Student: The target is an ImmA/IrrE family metallo-endopeptidase from Rhizobium pisi: MGDTLPNFSDLFIGYEARIRAAFDRTVAASSVNLPPKLEFTEEHSSMLFKCKPSEASVTADWHGIASLWAMSQGVGRLCAAMFSARRSGQARLDFVDGSEAELGYHFIQEARAMAKPRDHRWNTYFPNPDLQSDRLIAGDVFFFRAIEWILAHEVGHIVSGHDDRAWTAQQAAMRRGKRIALQRAT

The starting design is a 70-residue minibinder: MSDEDKEELADLLRSIVDLLKKFDGIDDDDDVDEGDSHAHYLIFALQPLIEELEDGDPFDFLDEVFFDRR

Modelled complex:
């Protein structure tokens, strides 16, 4: 199976239009003068999204998109398992083989491994993105929230022209509940 | 969605963020690098969501969040 798997772009073709729509919404919200371009690649970069401010361009790697999607599906399954356990009066999750919790945990582990440059396979533990019965809506919601956050980050680089170090500091401050305005005088 | 449901979801998401940090090797006081895994994107996306839920703010995606299959 691994020798005949389609490109990740083919596997995720049904998500491309939605990702482009998320990008368009992000650009519309950002007050840019000229709309930046969104391009897709399969170079298997260690960075899911790259920004080229001088070219007003954002590049998305399909391997990173696939990894993020699989991880988001894993998070969705863990949430579903936790809700079910709490509603049933269970004090904690049951990670038996084949359980929703075990599947969720494994999806996160395997998605993390897939993000490495040398792992190009779609894992049989992952849900099939073409099969609606395999997807959790919560997973897609988490996926697109992450996509929107990343796209806002990359468009912010284009708007500000600041280097990645300043943007990384802003990300850390947001995690701690703070905002740091990008410094234009430094 | 009720305030209790929002608090329950926020607690669950905090647990998942802690799990994702273990996979990414991020502790609570580190800056997140453009990193070796994509877990940090979810961590950053989920933190504002958790804060919104704890503050009781409206949240549009809750109508579709779990077990809704379309």
């Amino acid at each position: 199976m691994g020798d005949t798997l389609p490109n990740f772009s083919d596997l995720f073709i049904g998500y491309e239009a939605r990702i482009r729509a998320a990008f368009d919404r992000t650009v519309a919200a950002s007050s840019v003068n000229l709309p930046p371009k969104l391009e897709f690649t399969e170079e298997h970069s260690s960075m899911l999204f790259k920004c080229k401010p001088s070219e007003a361009s954002v590049t998305a790697d399909w391997h990173g998109i696939a990894s993020l999607w699989a991880m988001s599906q894993g998070v969705g399954r863990l949430c579903a398992a936790m809700f079910s356990a709490r509603r049933s009066g269970q004090a904690r999750l049951d990670f038996v083989d084949g359980s929703e919790a075990e599947l969720g945990y494994h999806f996160i582990q395997e998605a993390r491994a897939m993000a490495k440059p040398r792992d190009h396979r779609w894992n049989t533990y992952f849900p099939n993105p073409d099969l609606q019965s395999d997807r959790l809506i919560a997973g897609d919601v988490f996926f697109f929230r992450a996509i929107e956050w990343i796209l806002a980050h990359e468009v912010g680089h284009i708007v500000s022209g600041h280097d990645d170090r300043a943007w990384t500091a802003q990300q850390a401050a947001m995690r701690r509940g703070k905002r740091i305005a990008l410094q234009r005088a430094t | 969605m009720s305030d209790e449901d929002k608090e329950e979801l926020a607690d669950l998401l905090r647990s998942i963020v802690d799990l994702l940090k273990k996979f990414d090797g991020i502790d609570d006081d580190d800056d997140v690098d453009e990193g070796d895994s994509h877990a940090h994107y979810l961590i950053f996306a989920l933190q504002p969501l958790i804060e919104e839920l704890e503050d009781g703010d409206p949240f549009d995606f809750l109508d579709e969040v779990f077990f809704d299959r379309r």

What is the site like?

Tutor: It is mostly helical. The target offers nonpolar side chains such as V75, L78, M82, F83, F142 and W149, along with arginines including R86, R112, R145 and R175. Every structure and every gain, loss or tie here is computed rather than measured.

Student: With the starting design as the reference, what does F23Y+L46D do?

Tutor: It is expected to hurt. It adds a hydroxyl in binder helix 1 and replaces a leucine with an acid in helix 2. Neither design has a reliable placement on the target, so contacts cannot say why.

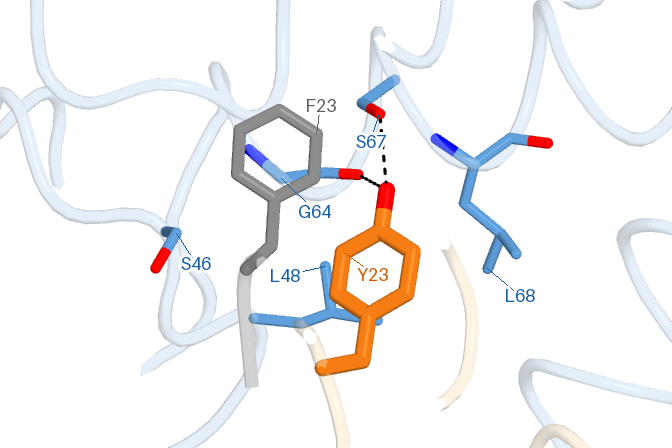
F23Y near target L48, S67 and L68, with the old binder overlaid on the new pose, the old side chain gray, the new one orange and target residues blue. The close-ups each come from a single predicted structure, whose polar contacts are dashed; the text counts only contacts that most of the models share.

Student: And L19I+Y41F+R70E?

Tutor: The calculation disfavors it. The substitutions rebranch a helix 1 side chain, remove a helix 2 hydroxyl and reverse the last residue's charge, but the pose is too uncertain to interpret.

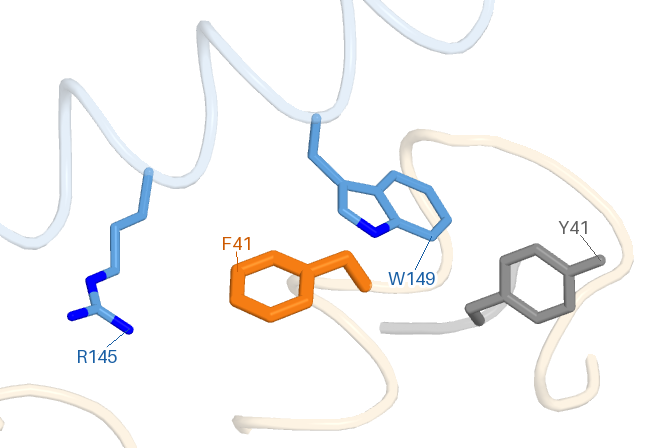
Y41F near target R145 and W149, with the old binder overlaid on the new pose.

Student: What about D31S+E52Q+F61M?

Tutor: Predicted affinity is about unchanged, so the reference stays. Removing acids from a loop and helix 2, and a ring from helix 3, leaves the placement unresolved.

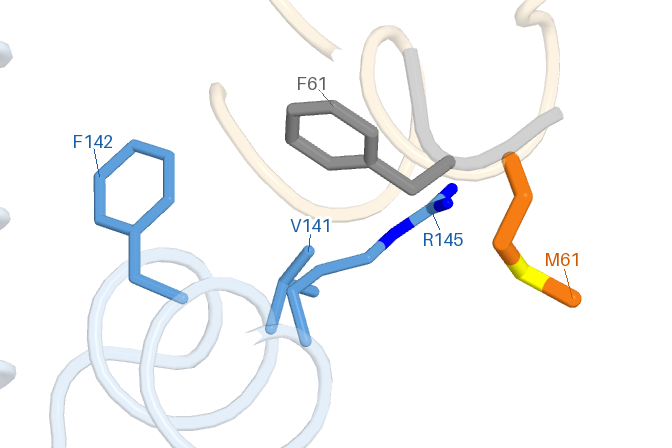
F61M with target V141, F142 and R145.

Student: How does L9M+L20K fare?

Tutor: This variant is expected to be a weaker binder. Helix 1 trades leucines for a flexible methionine and a charged lysine, with no dependable contacts to explain the result.

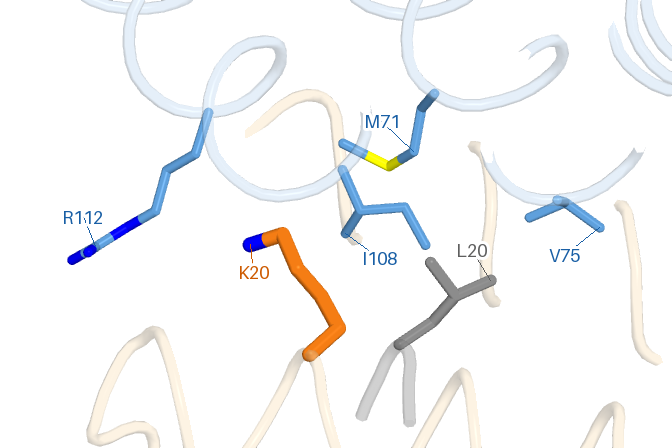
L20K with target M71, V75, I108 and R112.

Student: And L20K+F23L+D68S?

Tutor: It is expected to reduce affinity. Besides gaining the lysine, the binder loses a helix 1 ring and an acid in its tail, and still has no clear pose. Both L20K variants do worse, though neither isolates that substitution.

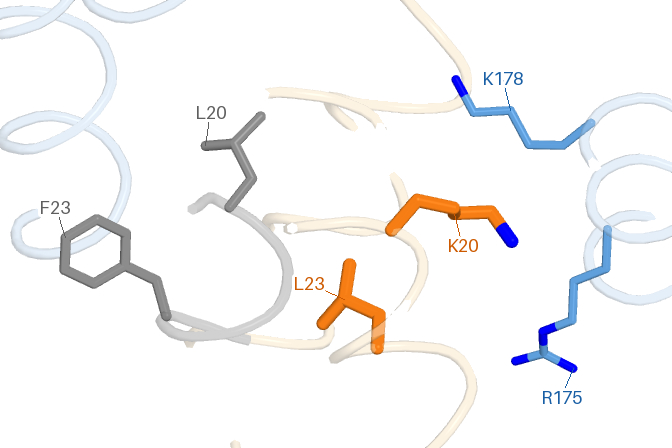
F23L+L20K with target R175 and K178, the old binder overlaid on the new pose.

Student: What does D36Y do alone?

Tutor: The calculation is essentially indifferent, and it is not kept. Exchanging this loop acid for an aromatic ring does not settle where the binder sits.

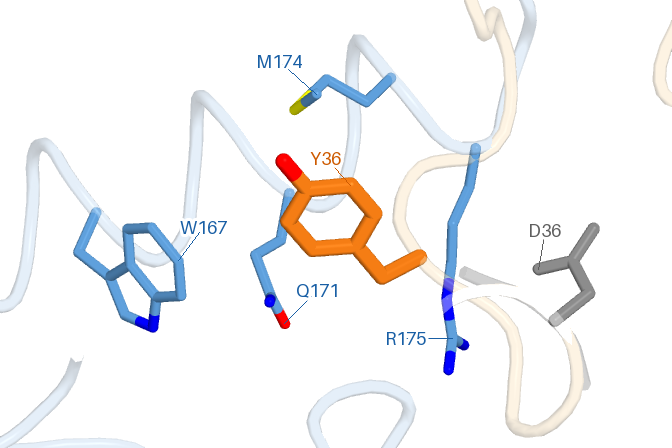
D36Y with target W167, Q171, M174 and R175, the old binder overlaid on the new pose.

Student: And D36E+F44Y?

Tutor: It is expected to be roughly neutral. A longer loop acid and an added helix 2 hydroxyl leave the pose uncertain, and the starting design remains the reference.

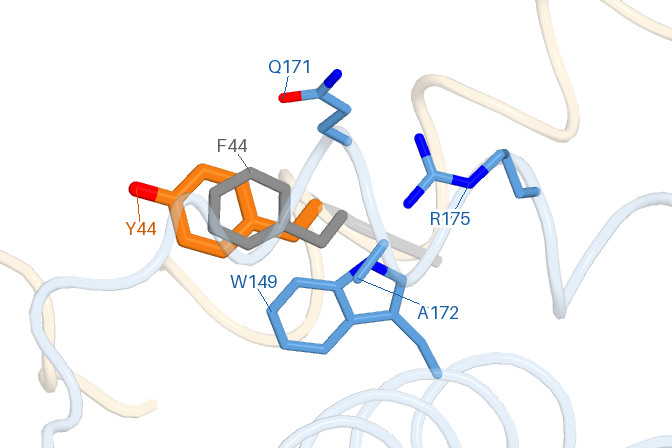
F44Y with target W149, Q171, A172 and R175.

Student: What happens with L12V+F23V+H38G?

Tutor: It is expected to be a stronger binder and becomes the reference. A credible pose now appears. In helix 1, V12 rests against target C79, M82, F83 and R86, while V23 meets target Y105. In helix 2, G38 just grazes target S67, L68 and M71. All three residues shrink, which may let the helices settle against the target, but none can be credited alone.

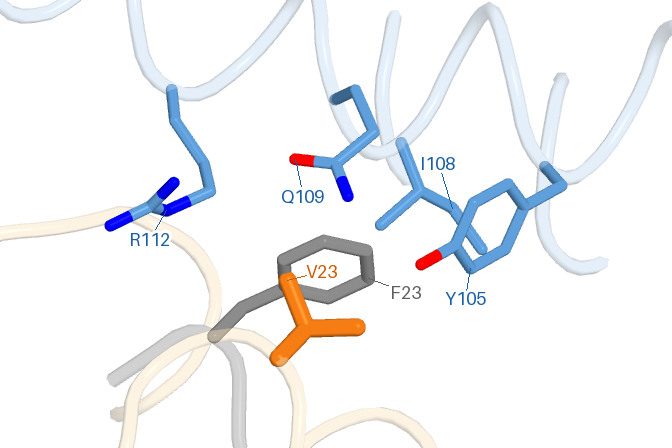
F23V with target Y105, I108, Q109 and R112.

Student: From there, what about S15Q+F59D?

Tutor: The calculation favors it, and both substitutions carry forward. In helix 1, S15 only skims target M82, whereas the longer Q15 lies against it. Loop residue F59 brushes target R145, while D59 has no lasting contact here.

The binder also shifts: its L19, L42 and A45 gain target L78, F142 and R145 respectively, while its V12, I16 and A45 lose target F83, L78 and W149. The benefit could come from either substitution or from this repacking.

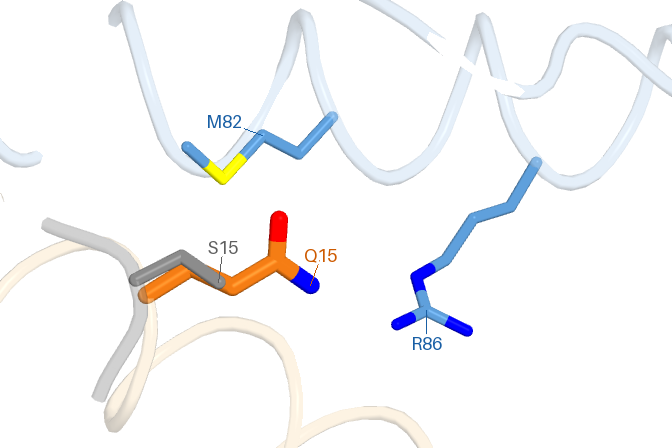
S15Q with target M82 and R86.

Student: What does E52D do?

Tutor: It is expected to enhance affinity, giving a new reference. In helix 2, E52 forms a salt bridge with target R145; the shorter D52 pairs with target R176 and K178 instead. Binder V12 and I16 regain target F83 and L78, and binder L49 gains target F142, although binder L19 and V65 lose target L78 and V141. The charge is the same, so the acid's reach probably matters here.

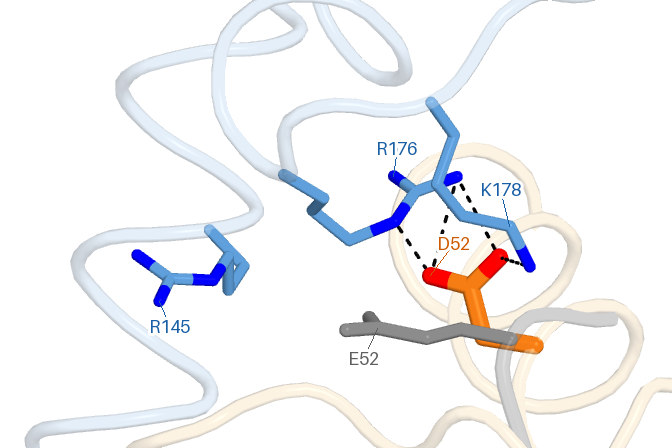
E52D with target R145, R176 and K178.

Student: And V32R+L42F?

Tutor: That is expected to hurt badly. Loop residue V32 lies against target W149 and H153, whereas R32 finds no stable partner. In helix 2, F42 keeps the leucine's contacts with target L68, M71, S72, F142 and A146 and adds V75. Despite some gains elsewhere, binder L20, A45 and L46 lose target V75, R145 and F142. The ring may crowd its neighbors, or arginine may suit the loop poorly; this variant cannot separate the two.

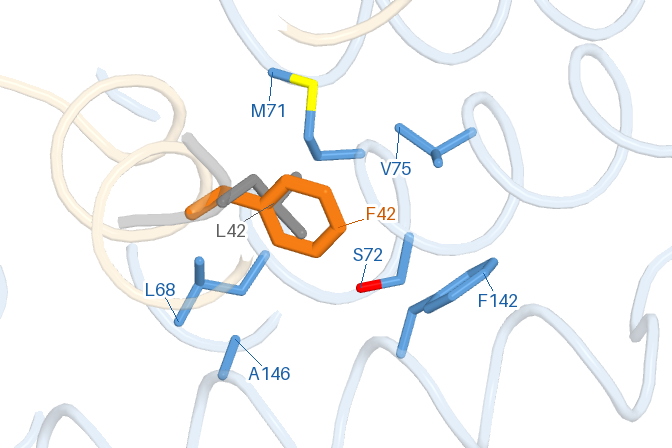
L42F with target L68, M71, S72, V75, F142 and A146.

Student: How about F66Y?

Tutor: It is expected to reduce affinity. In helix 3, F66 nestles among target C79, A80, F83 and A138, but Y66 holds no consistent contact. Binder L62 and F67 also lose target F142 and F83. The only addition is a hydroxyl, so this largely nonpolar patch probably lacks room or a hydrogen-bond partner for it.

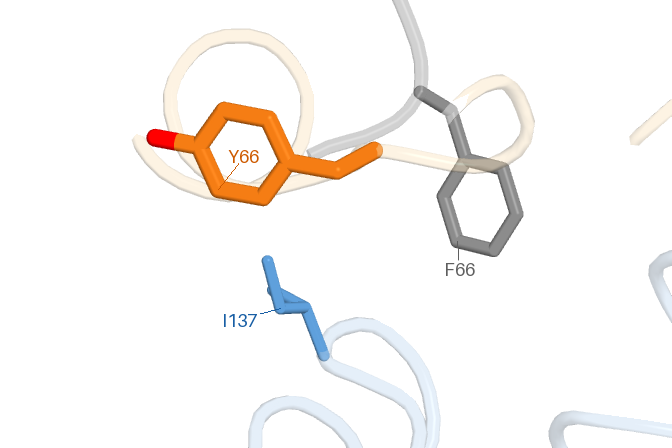
F66Y with target I137, the old binder overlaid on the new pose.

Student: And D5Q+F66E+F67Y?

Tutor: This is expected to be a much weaker binder. In helix 1, D5Q removes a salt bridge to target R87. In helix 3, E66 gives up the phenylalanine's patch and Y67 loses target F83. None of the new residues engages the target steadily, and the pose moves. That fits a nonpolar preference at binder position 66, though the other substitutions may share the blame.

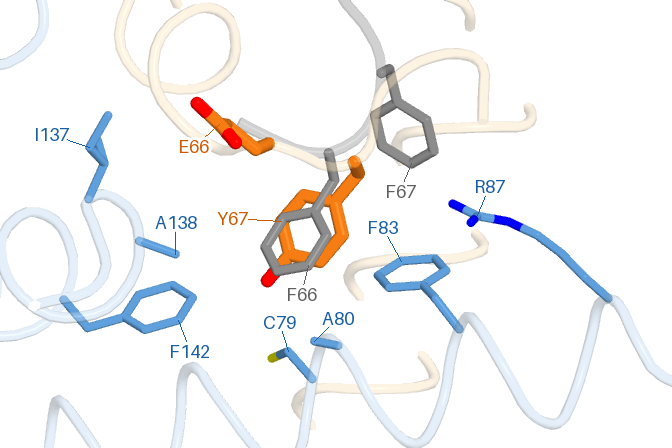
F66E+F67Y with target C79, A80, F83, R87 and A138.

Student: What about D36Y+L46M?

Tutor: It is expected to help and becomes the reference. Loop residue D36 hardly reaches target L48, while Y36 leans on target T168 and hydrogen-bonds to it. In helix 2, M46 keeps the leucine's contact with target F142 and extends to V75. Helix 3 gains packing on target D140 and V141, while binder V32, Y41 and D52 lose target W149, F49 and R176.

D36Y alone is neutral in the starting design, so any benefit from tyrosine may need this pose or M46. Methionine could also be responsible by itself.

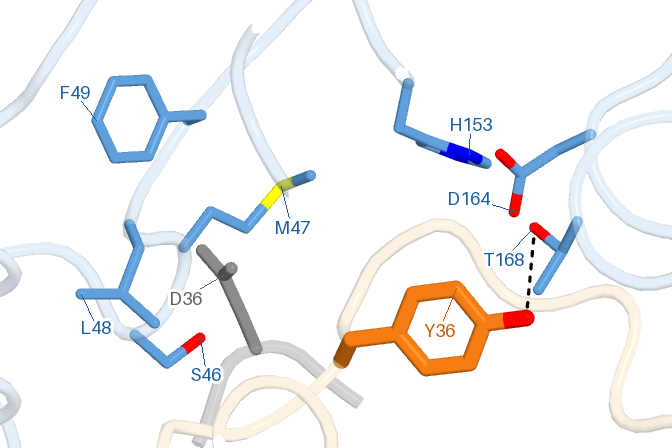
D36Y with target L48, H153, D164 and T168.

Student: And L9F+I16A?

Tutor: The calculation strongly disfavors it. Both sit in helix 1. F9 meets target F83 as L9 does, but where I16 fits against target V75, L78, C79 and M82, A16 scarcely reaches that surface. Binder E8 also loses its salt bridge to target R86, and binder F61 loses target D140 and R145, despite new contacts elsewhere. A gap left by alanine is a plausible cause, though the bulkier F9 may contribute.

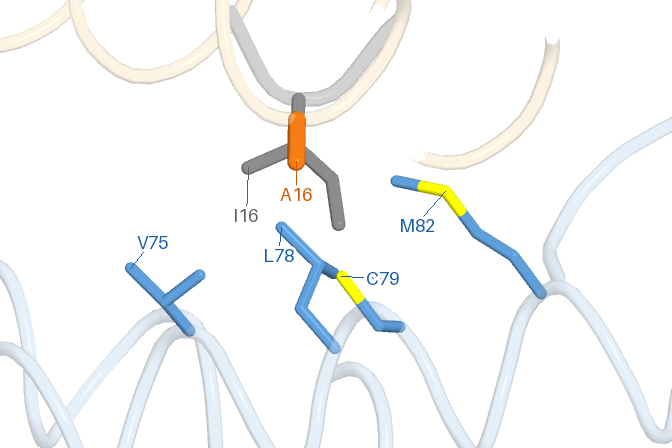
I16A with target V75, L78, C79 and M82.

Student: Which design comes out best overall?

Tutor: The one carrying L12V+S15Q+F23V+D36Y+H38G+L46M+E52D+F59D. It has a confidently modelled interface and is expected to be a far stronger binder than the start: MSDEDKEELADVLRQIVDLLKKVDGIDDDDDVDEGYSGAHYLIFAMQPLIEDLEDGDPDDFLDEVFFDRR

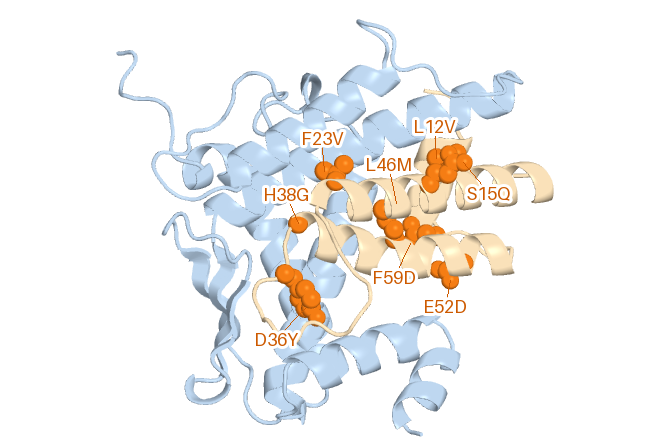
The final complex, with the target pale blue, the binder pale orange and side chains that differ from the start as orange spheres.

Student: So what does this target want from a binder?

Tutor: The predictions favor a nonpolar face built from all three binder helices. In helix 1, aliphatic V12, I16 and L20 cover the target surface from V75 to F83. In helix 2, L42, M46 and L49 gather around target F142, while aromatic Y41 and F44 meet target W149. In helix 3, F66 and F67 lie on target F83, and F61, L62 and V65 on target V141.

Around that face, they favor acids opposite target arginines. In the final model, binder E8 and D11 pair with R86, D24 with R112, D52 with R175, and D59 with R145. Binder Q15 and Y36 add hydrogen bonds to target R86 and T168.

The clearest single lessons are to prefer aspartate over glutamate at binder position 52 and to avoid adding a hydroxyl to F66. More tentatively, because those substitutions come in groups, the predictions favor small residues at binder positions 12, 23 and 38, and argue against shrinking I16, enlarging L42 or placing a charge at 20, 32 or 66.